Changing a Helical Minibinder Against a GAF Domain, One Mutant at a Time

The target is a GAF domain-containing protein, and the binder is a 94-residue helical minibinder.

Target sequence: MGIYDVDFERGLVVNIAWSGYSAPSQPAFPMTQGLTARAIAGVRTVNAGNVADDSGYMTTFDSTRAEIIVPVLAHGHGDLVIGTLDVESEHLNAFDADAQALLEECARVLEAFWAESRLR

Starting binder sequence: MAERRSRAEIIARILREAARLAAIAARAAGAGGGPSRATREIIIDFLVLIIQLLEILIERYKDDPKVRKVLEEQRDELEEKLEELKEELERARR

Predicted structure:
């Protein structure tokens, strides 16, 4: 699981915290790439049950089979994505509707924390 | 003049919401019929992330004893909940 900052001035998505087996293999990447670009542009959760079916997928880890990306919105700007909560799994369809709903609750906590802590 | 909340008080309230999620997952675990293993793993990972962000803030506010104390107290509470969830998850694997 990772938290990424969306840096519009440099056009990058930059990892700022992570948990799991290992650190992200790409700690910074273009905000126009992969499923992340879809979540930023659409201002909505992207839930890929099988990343192999997405022709635009950028490989983060060789073992990744499913990925869910939840946008973190700027407080008071309901359609501005300032970060992402990104979770990968080696298991197909790892993120069901309940998992997605929980991760979206986590993202709302991050939105408030981000605004007050001035992580950006 | 109304509602002048310190940044630390606002952050502490937000972190209590994260701790509340962890407490719900911990209470239901191990008895059967509680949150799924996936739910507990998600909350564990989320708490690890929040603790990492909190360590950054503790360092940022190291020269403000009142703010630092509140942040350290919240970090310690989250670490306790994290260990409780890890223990419940390990027990459930058996």
């Amino acid at each position: 699981m990772g938290i990424y900052d969306v840096d519009f001035e440099r056009g990058l998505v930059v990892n700022i915290a992570w948990s799991g087996y290992s650190a992200p293999s790409q700690p910074a990447f273009p905000m126009t790439q992969g499923l992340t670009a879809r979540a930023i542009a659409g201002v909505r959760t992207v839930n890929a049950g099988n990343v192999a079916d997405d022709s635009g997928y950028m490989t983060t880890f060789d073992s990744t089979r499913a990925e869910i990306i939840v946008p973190v919105l700027a407080h008071g700007h309901g359609d501005l994505v300032i970060g992402t909560l990104d979770v990968e799994s080696e298991h197909l369809n790892a993120f069901d509707a309940d998992a997605q709903a929980l991760l979206e609750e986590c993202a709302r906590v991050l939105e408030a924390f981000w605004a007050e802590s001035r992580l950006r | 003049m109304a509602e002048r909340r310190s940044r630390a008080e606002i952050i502490a309230r937000i972190l209590r919401e994260a701790a509340r999620l962890a407490a719900i997952a911990a209470r239901a675990a191990g008895a059967g019929g509680g949150p799924s293993r996936a739910t507990r793993e998600i909350i564990i990972d989320f708490l690890v992330l929040i603790i990492q962000l909190l360590e950054i803030l503790i360092e940022r506010y190291k020269d403000d004893p009142k703010v630092r104390k509140v942040l350290e107290e919240q970090r310690d509470e989250l670490e306790e909940k994290l260990e409780e969830l890890k223990e419940e998850l390990e027990r459930a694997r058996r």

The structures here are computed models, and each verdict on binding is also a computational call, based on how a structure prediction model scored the interface; nothing was measured.

1. The first mutant, R7E/I42K/V48I, changes three binder positions. On helix 1, R7 hydrogen-bonds through its side chain to the backbone of target E116. On helix 2, I42 sits against target A99, L102 and L103, and V48 rests on target S19. With R7E/I42K/V48I in place, the binder is predicted to underperform the starting design, which stays the template. The model no longer settles on a confident placement, so there are no new contacts to read. A likely problem is chemical mismatch: K42 brings a charge to a nonpolar patch, and E7 would put a negative charge near the acidic E116. The three mutations came together, so none can be singled out.

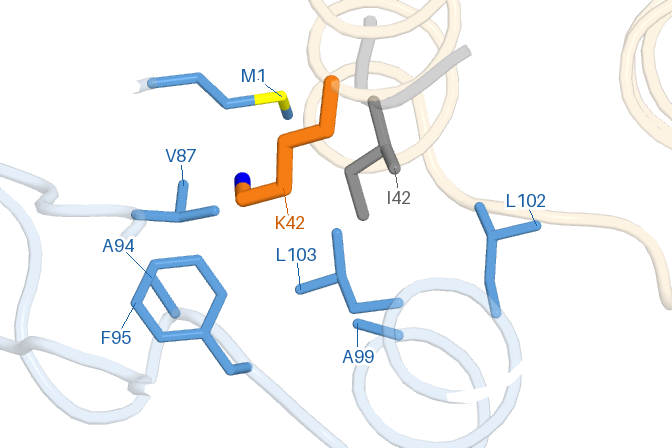
The I42K mutation near target residues A99, L102 and L103, with the binder's old side chain in gray, the new one in orange and the target's residues in blue. Here and below, any dashes link polar atoms that lie close in one sampled model; a bond that most other predictions lack is treated as absent in the text.

2. The next mutant is F46L/L49M/R60Y/Y61L, all on helix 2. In the template, F46 packs against target C106, V109 and L110, while L49 lies among M1, G2, I3, A17, W18 and S19. R60 hydrogen-bonds to the backbone of target S117, and Y61 has no steady contact. Once the F46L/L49M/R60Y/Y61L variant is considered, binding of the binder to the target is expected to decrease relative to the template, which is kept. Again the model gives no placement firm enough to interpret. Two losses are plausible contributors: the aromatic bulk of F46, and the hydrogen bond from R60. The data don't separate them.

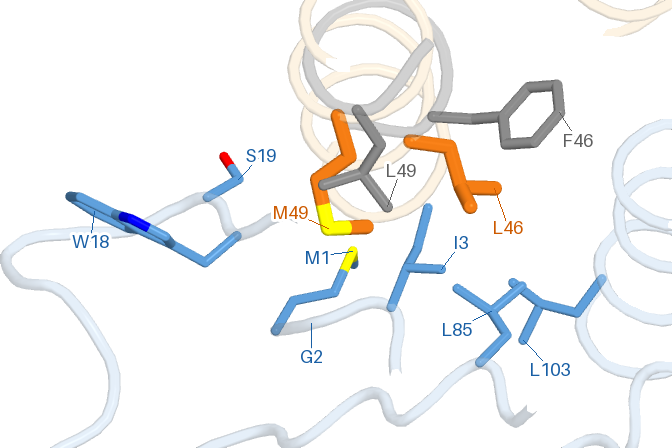
The L49M and F46L mutations, shown with target residues including M1, I3, W18, L85 and L103.

3. I11E/I43L/V48E/L49T goes back to the same template. I11, on helix 1, touches target E116. The other three are on helix 2: I43 packs on L102, V48 on S19, and L49 on the M1 to I3 and A17 to S19 strands. Due to I11E/I43L/V48E/L49T, the interaction is predicted to be essentially undisturbed, and the template doesn't change. E11 loses its steady contact, L43 still packs on L102, and E48 now hydrogen-bonds to S19. T49 keeps M1, I3, A17 and W18 but gives up G2 and S19, while the unchanged F46 picks up M1. The new hydrogen bond may offset some of the lost packing, though a level result can also hide opposing effects.

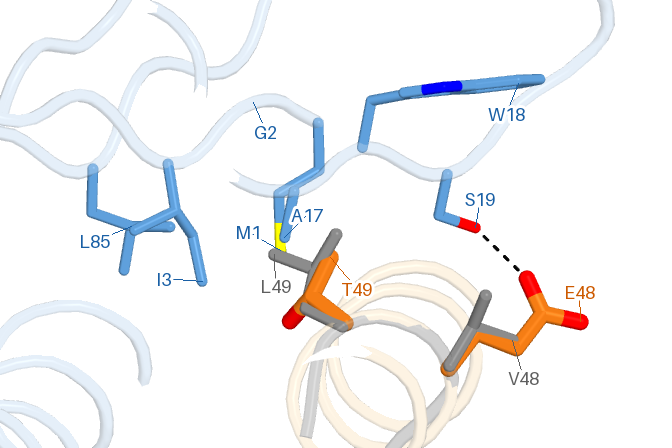
The L49T and V48E mutations beside target residues M1, I3, A17, W18 and S19.

4. The fourth mutant carries a single mutation, L49M. In the template, L49 is in the middle of helix 2, surrounded by target M1, G2, I3, A17, W18 and S19. With L49M in place, the binder is predicted to outperform the template, so M49 is carried forward. Methionine keeps all of those neighbors except S19, and the unchanged L54 now packs on target F113. Because this mutation stands alone, the gain can be assigned to it. The likely reason is that methionine is longer and more flexible than leucine yet still nonpolar, which should suit a mostly nonpolar patch.

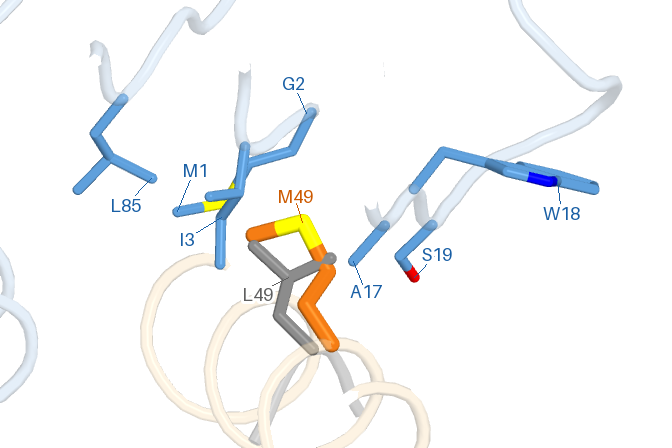
The L49M mutation among target residues M1, G2, I3, A17, W18 and S19.

5. F46W/L57Q/R60Q is built on the M49 template. There, F46 packs on target C106, and L57, further along helix 2, packs on F113, S117 and L119. R60 hydrogen-bonds to the backbone of R118. Once the F46W/L57Q/R60Q variant is considered, binding is expected to stay level with the template, which is retained. W46 reaches L85, C106 and V109. Q57 keeps F113 and S117 and hydrogen-bonds to the backbone of R118, while Q60 only packs against that residue. On helix 1, I11 gains F113 and E116, but L54 loses F113. The hydrogen bond to R118 has in effect moved from position 60 to position 57, which may help explain the balance.

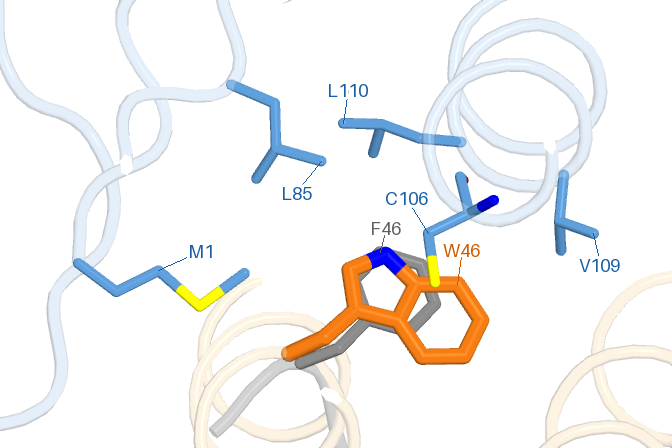
The F46W mutation near target residues L85, C106, V109 and L110.

6. D45M/L53H/R60Q/Y61F is next, again on helix 2. In the template, D45 packs on target M1 and S19 and hydrogen-bonds to S19. L53 is buried against I16, A17, F113 and L119, R60 hydrogen-bonds to the R118 backbone, and Y61 only grazes S117. Due to D45M/L53H/R60Q/Y61F, the interaction is predicted to be severely undermined, and the template stays. No confident placement remains, so the contacts can't say why. One reasonable suspect is H53, a polar side chain in place of a leucine with mostly nonpolar neighbors, but the mutant doesn't isolate it.

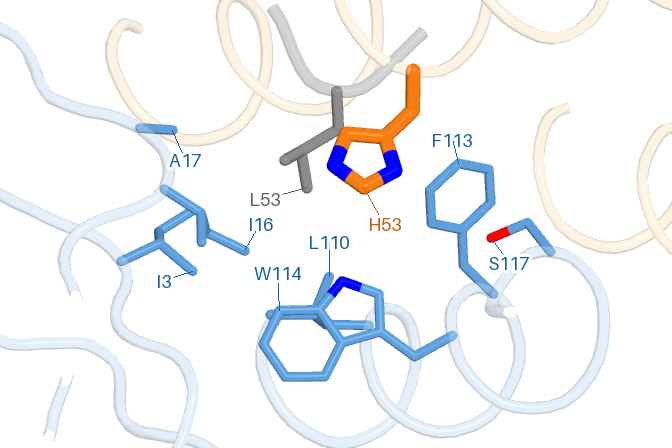
The L53H mutation beside target residues I16, A17, F113 and S117.

7. T39E/D45L/M49F/L53F also changes helix 2. T39 packs on target L102, D45 contacts M1 and S19, M49 covers M1, G2, I3, A17 and W18, and L53 fills the space by I16, A17, F113 and L119. With T39E/D45L/M49F/L53F in place, the binder is predicted to underperform the template, which is kept. E39 ends up close to target D96 and D98, which share its negative charge. L45 still touches M1 and S19 but loses the hydrogen bond. F49 retains only I3 and A17, and F53 only F113. R60 also loses its hydrogen bond to R118. Rigid aromatic rings may fit less well than M49 and L53 did, and the charge clash at 39 may add to the cost.

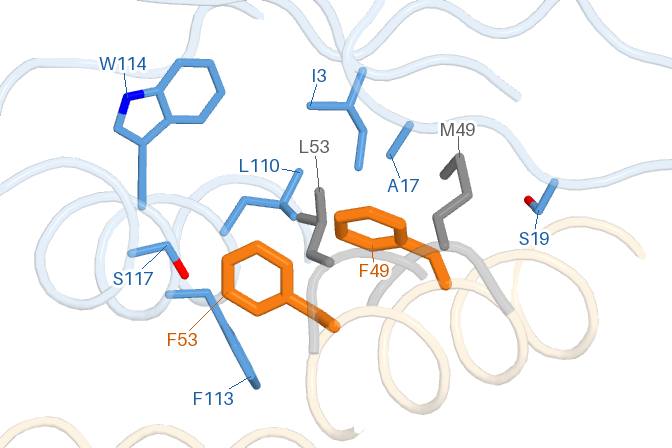
The M49F and L53F mutations near target residues I3, A17, S19 and F113.

8. I42V/F46L/V48S trims three helix 2 side chains. In the template, I42 packs on target A99, L102 and L103, F46 on C106, and V48 on S19. Once the I42V/F46L/V48S variant is considered, binding is expected to decrease sharply relative to the template, which remains in place. V42 leaves its former neighbors for M1 and V87, L46 touches M1 and C106, and S48 has little contact with S19. Elsewhere, L54 loses F113, L57 loses S117, and R60 loses its hydrogen bond to R118. All three new side chains are smaller, so lost nonpolar bulk is the simplest explanation, with the share of each unknown.

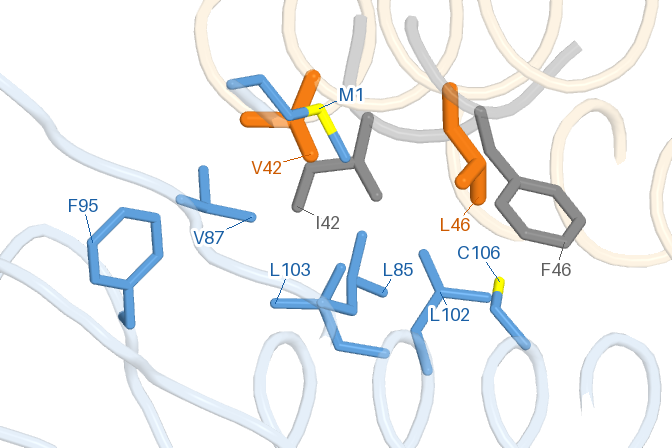
The I42V and F46L mutations, shown with target residues including M1, V87, L102, L103 and C106.

9. L21I/A38H/T39L/D45G spans both helices. L21, on helix 1, packs on target E105 and C106. A38, near the start of helix 2, has no steady contact, T39 packs on L102, and D45 packs on M1 and S19 with a hydrogen bond to S19. Due to L21I/A38H/T39L/D45G, the interaction is predicted to be reinforced, so I21, H38, L39 and G45 join M49 in the template. H38 hydrogen-bonds to the backbone of A94 and packs on F95, while L39 covers D98, A99 and L102. I21 and G45 make only light contact. The gains at 38 and 39 probably outweigh what is lost at 21 and 45, although the four mutations were never separated.

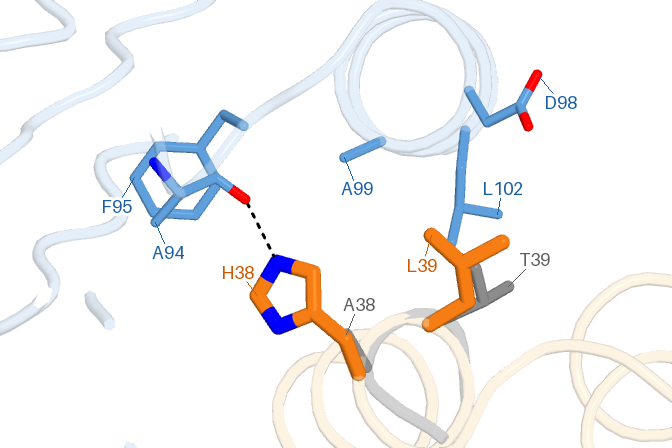
The T39L and A38H mutations beside target residues A94, F95, D98, A99 and L102.

10. V48E is tested alone. V48 packs on target S19 from helix 2. With V48E in place, the binder is predicted to match the template, which keeps its valine. E48 hydrogen-bonds to S19 instead of packing on it. A polar partner for a serine is sensible chemistry, and here it seems to replace the nonpolar contact without adding to it.

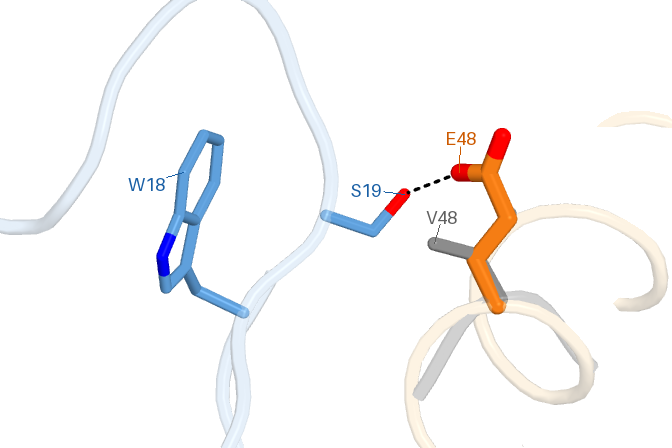
The V48E mutation beside target residues W18 and S19.

11. S6R/I14M/E17R changes helix 1 only. In the template, S6 and I14 have no steady target contact, and E17 packs on target A112. Once the S6R/I14M/E17R variant is considered, binding is expected to increase strongly relative to the template, so R6, M14 and R17 are carried forward. R17 packs on both A112 and F113, M14 lightly touches E116, and R6 still contacts nothing steadily. The unchanged I21 and I50 also gain F113. Arginine's greater length probably helps position 17 reach F113, but the credit belongs to the set of three.

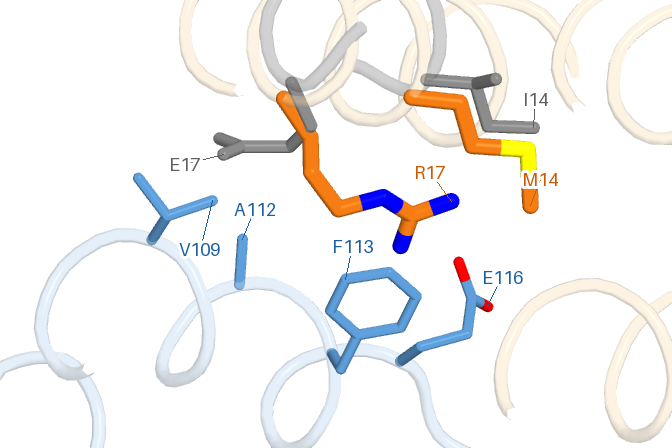
The E17R and I14M mutations near target residues V109, A112, F113 and E116.

12. M14Y/R27K/L53F/D63A starts from that new template. M14 grazes target E116, R27 forms a salt bridge with E105 from helix 1, L53 packs on I16, A17 and F113, and D63, in a loop, has no steady contact. Due to M14Y/R27K/L53F/D63A, the interaction is predicted to be badly undermined, and the template is unchanged. Y14 packs on F113 and F53 adds I3 to its neighbors, yet K27 makes no steady contact, I24 loses V109 and L54 loses F113. Losing the salt bridge is a plausible part of the cost, even though lysine keeps the positive charge. The added aromatic contacts evidently don't make up for the losses.

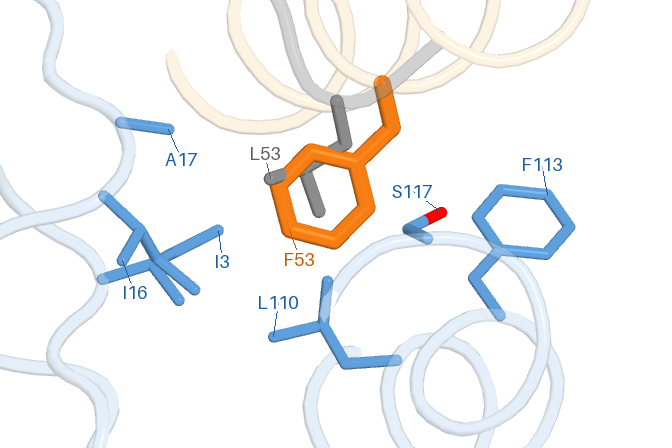
The L53F mutation among target residues I3, I16, A17 and F113.

13. I10A/I24R/E59R/Y61F follows. On helix 1, I10 grazes target E116 and I24 packs on E105, C106 and V109. On helix 2, E59 has no steady contact and Y61 brushes E116 and S117. With I10A/I24R/E59R/Y61F in place, the binder is predicted to fall far short of the template, which stays. R24 does form a salt bridge with E105, and A10 packs on E116, but R59 and F61 have no steady contact. The unchanged R17 loses A112 and F113, and R20 loses V109. A likely reading is that one salt bridge is poor payment for the nonpolar packing of I24, though other mutations came with it.

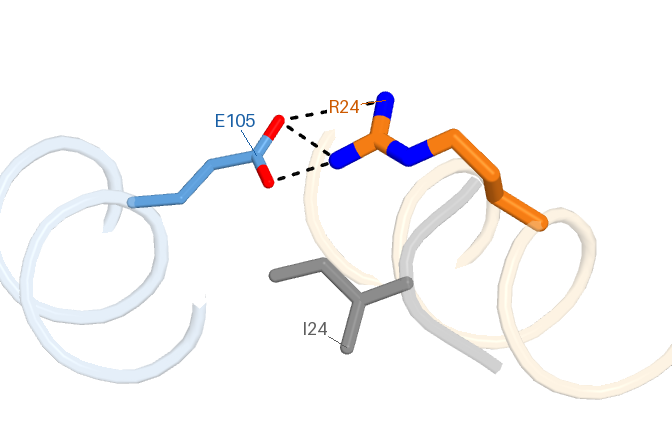
The I24R mutation beside target residue E105, with the old binder laid onto the new pose.

14. R20E/I24V/F46V/M49D alters both helices. In the template, R20 packs on target V109, I24 on E105, C106 and V109, F46 on C106 and L110, and M49 on M1, G2, I3, A17, W18 and S19. Once the R20E/I24V/F46V/M49D variant is considered, binding is expected to drop a long way below the template, which is kept. The model finds no confident placement. D49 puts a negative charge into a mostly nonpolar patch, and V46 gives up an aromatic ring; either could contribute, and the mutant can't apportion the loss.

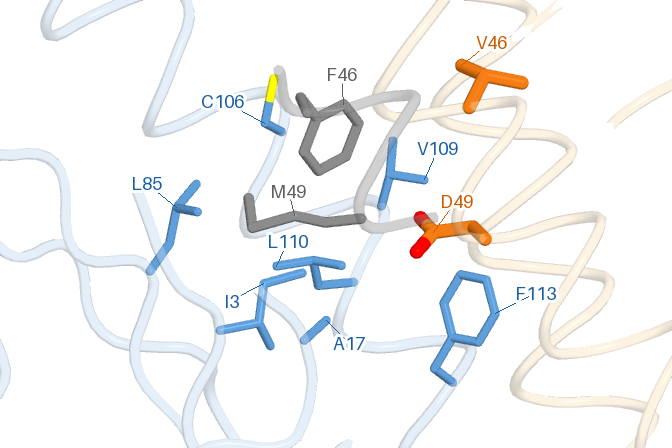
The M49D and F46V mutations laid onto the earlier design's pose, with target residues including I3, A17, C106, V109 and L110.

15. I24R now appears alone. I24 packs on target E105, C106 and V109 from helix 1. Due to I24R, the interaction is predicted to be heavily undermined, and the template keeps its isoleucine. R24 has only slight contact with E105. R17 again loses A112 and F113, and R20 loses V109, while I10, I11 and M14 gain scattered contacts with E116, F113 and A112. This mutant isolates the position: exchanging a nonpolar side chain for a charged one is enough to produce a large predicted loss, probably because the packing on C106 and V109 goes with it.

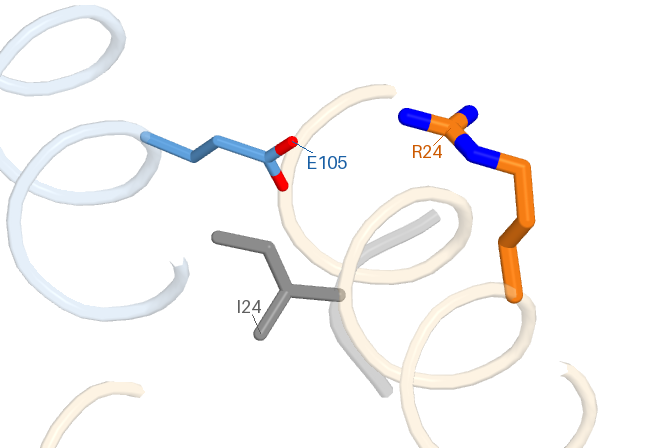
The I24R mutation alone beside target residue E105, with the old binder laid onto the new pose.

16. I10A/I11N/V48E combines two helix 1 positions with one on helix 2. I10 grazes target E116, I11 has no steady contact, and V48 packs on S19. With I10A/I11N/V48E in place, the binder is predicted to do far worse than the template, which stands. E48 hydrogen-bonds to S19 as before, and A10 and N11 touch nothing steadily. However, R20, I21 and I24 all lose V109. V48E alone was level on an earlier template, so suspicion falls on the helix 1 pair, but the direct contacts of those residues don't explain so large a drop.

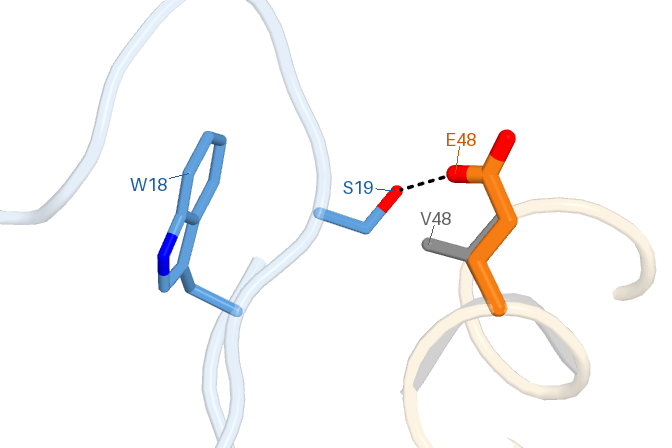
The V48E mutation in this mutant, beside target residues W18 and S19.

The best design overall is therefore the S6R/I14M/E17R mutant, which also carries L21I, A38H, T39L, D45G and L49M. It is predicted to be far better than the starting binder.

Final binder sequence: MAERRRRAEIIARMLRRAARIAAIAARAAGAGGGPSRHLREIIIGFLVMIIQLLEILIERYKDDPKVRKVLEEQRDELEEKLEELKEELERARR

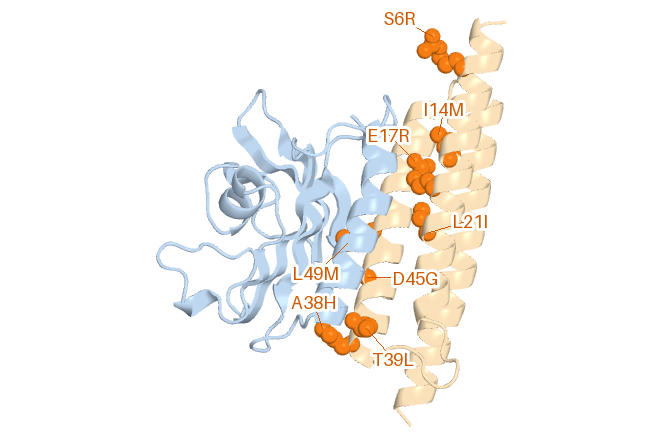
The whole final complex, with the target in pale blue, the binder in pale orange and the side chains that differ from the start as orange spheres.

What does this target want from a binder? The predictions favor a mostly nonpolar face on two helices, with a few polar contacts around it. The clearest lessons come from single mutations. Position 24 should stay nonpolar to pack on target C106 and V109, since arginine alone is very costly. Position 49 favors methionine over leucine against M1 to I3 and A17 to S19. Position 48 accepts valine or glutamate about equally.

The other lessons are more tentative, because mutations came together. Position 46 appears to want an aromatic side chain near C106: tryptophan appears in a level mutant, while leucine and valine appear only in losing ones. Isoleucine at 42 and leucine at 53 look worth keeping, as every replacement tried there sits in a losing mutant. Leucine at 39, histidine at 38 and arginine at 17 each arrived in a winning set. Arginine at 27 offers a salt bridge to E105, and arginine at 60 a hydrogen bond to the R118 backbone, though glutamine at 60 was tolerated when position 57 supplied a similar bond.

What the predictions advise against is charge in the nonpolar patches, negative charge at position 39 near D96 and D98, and trading well-packed nonpolar side chains for a single new polar contact.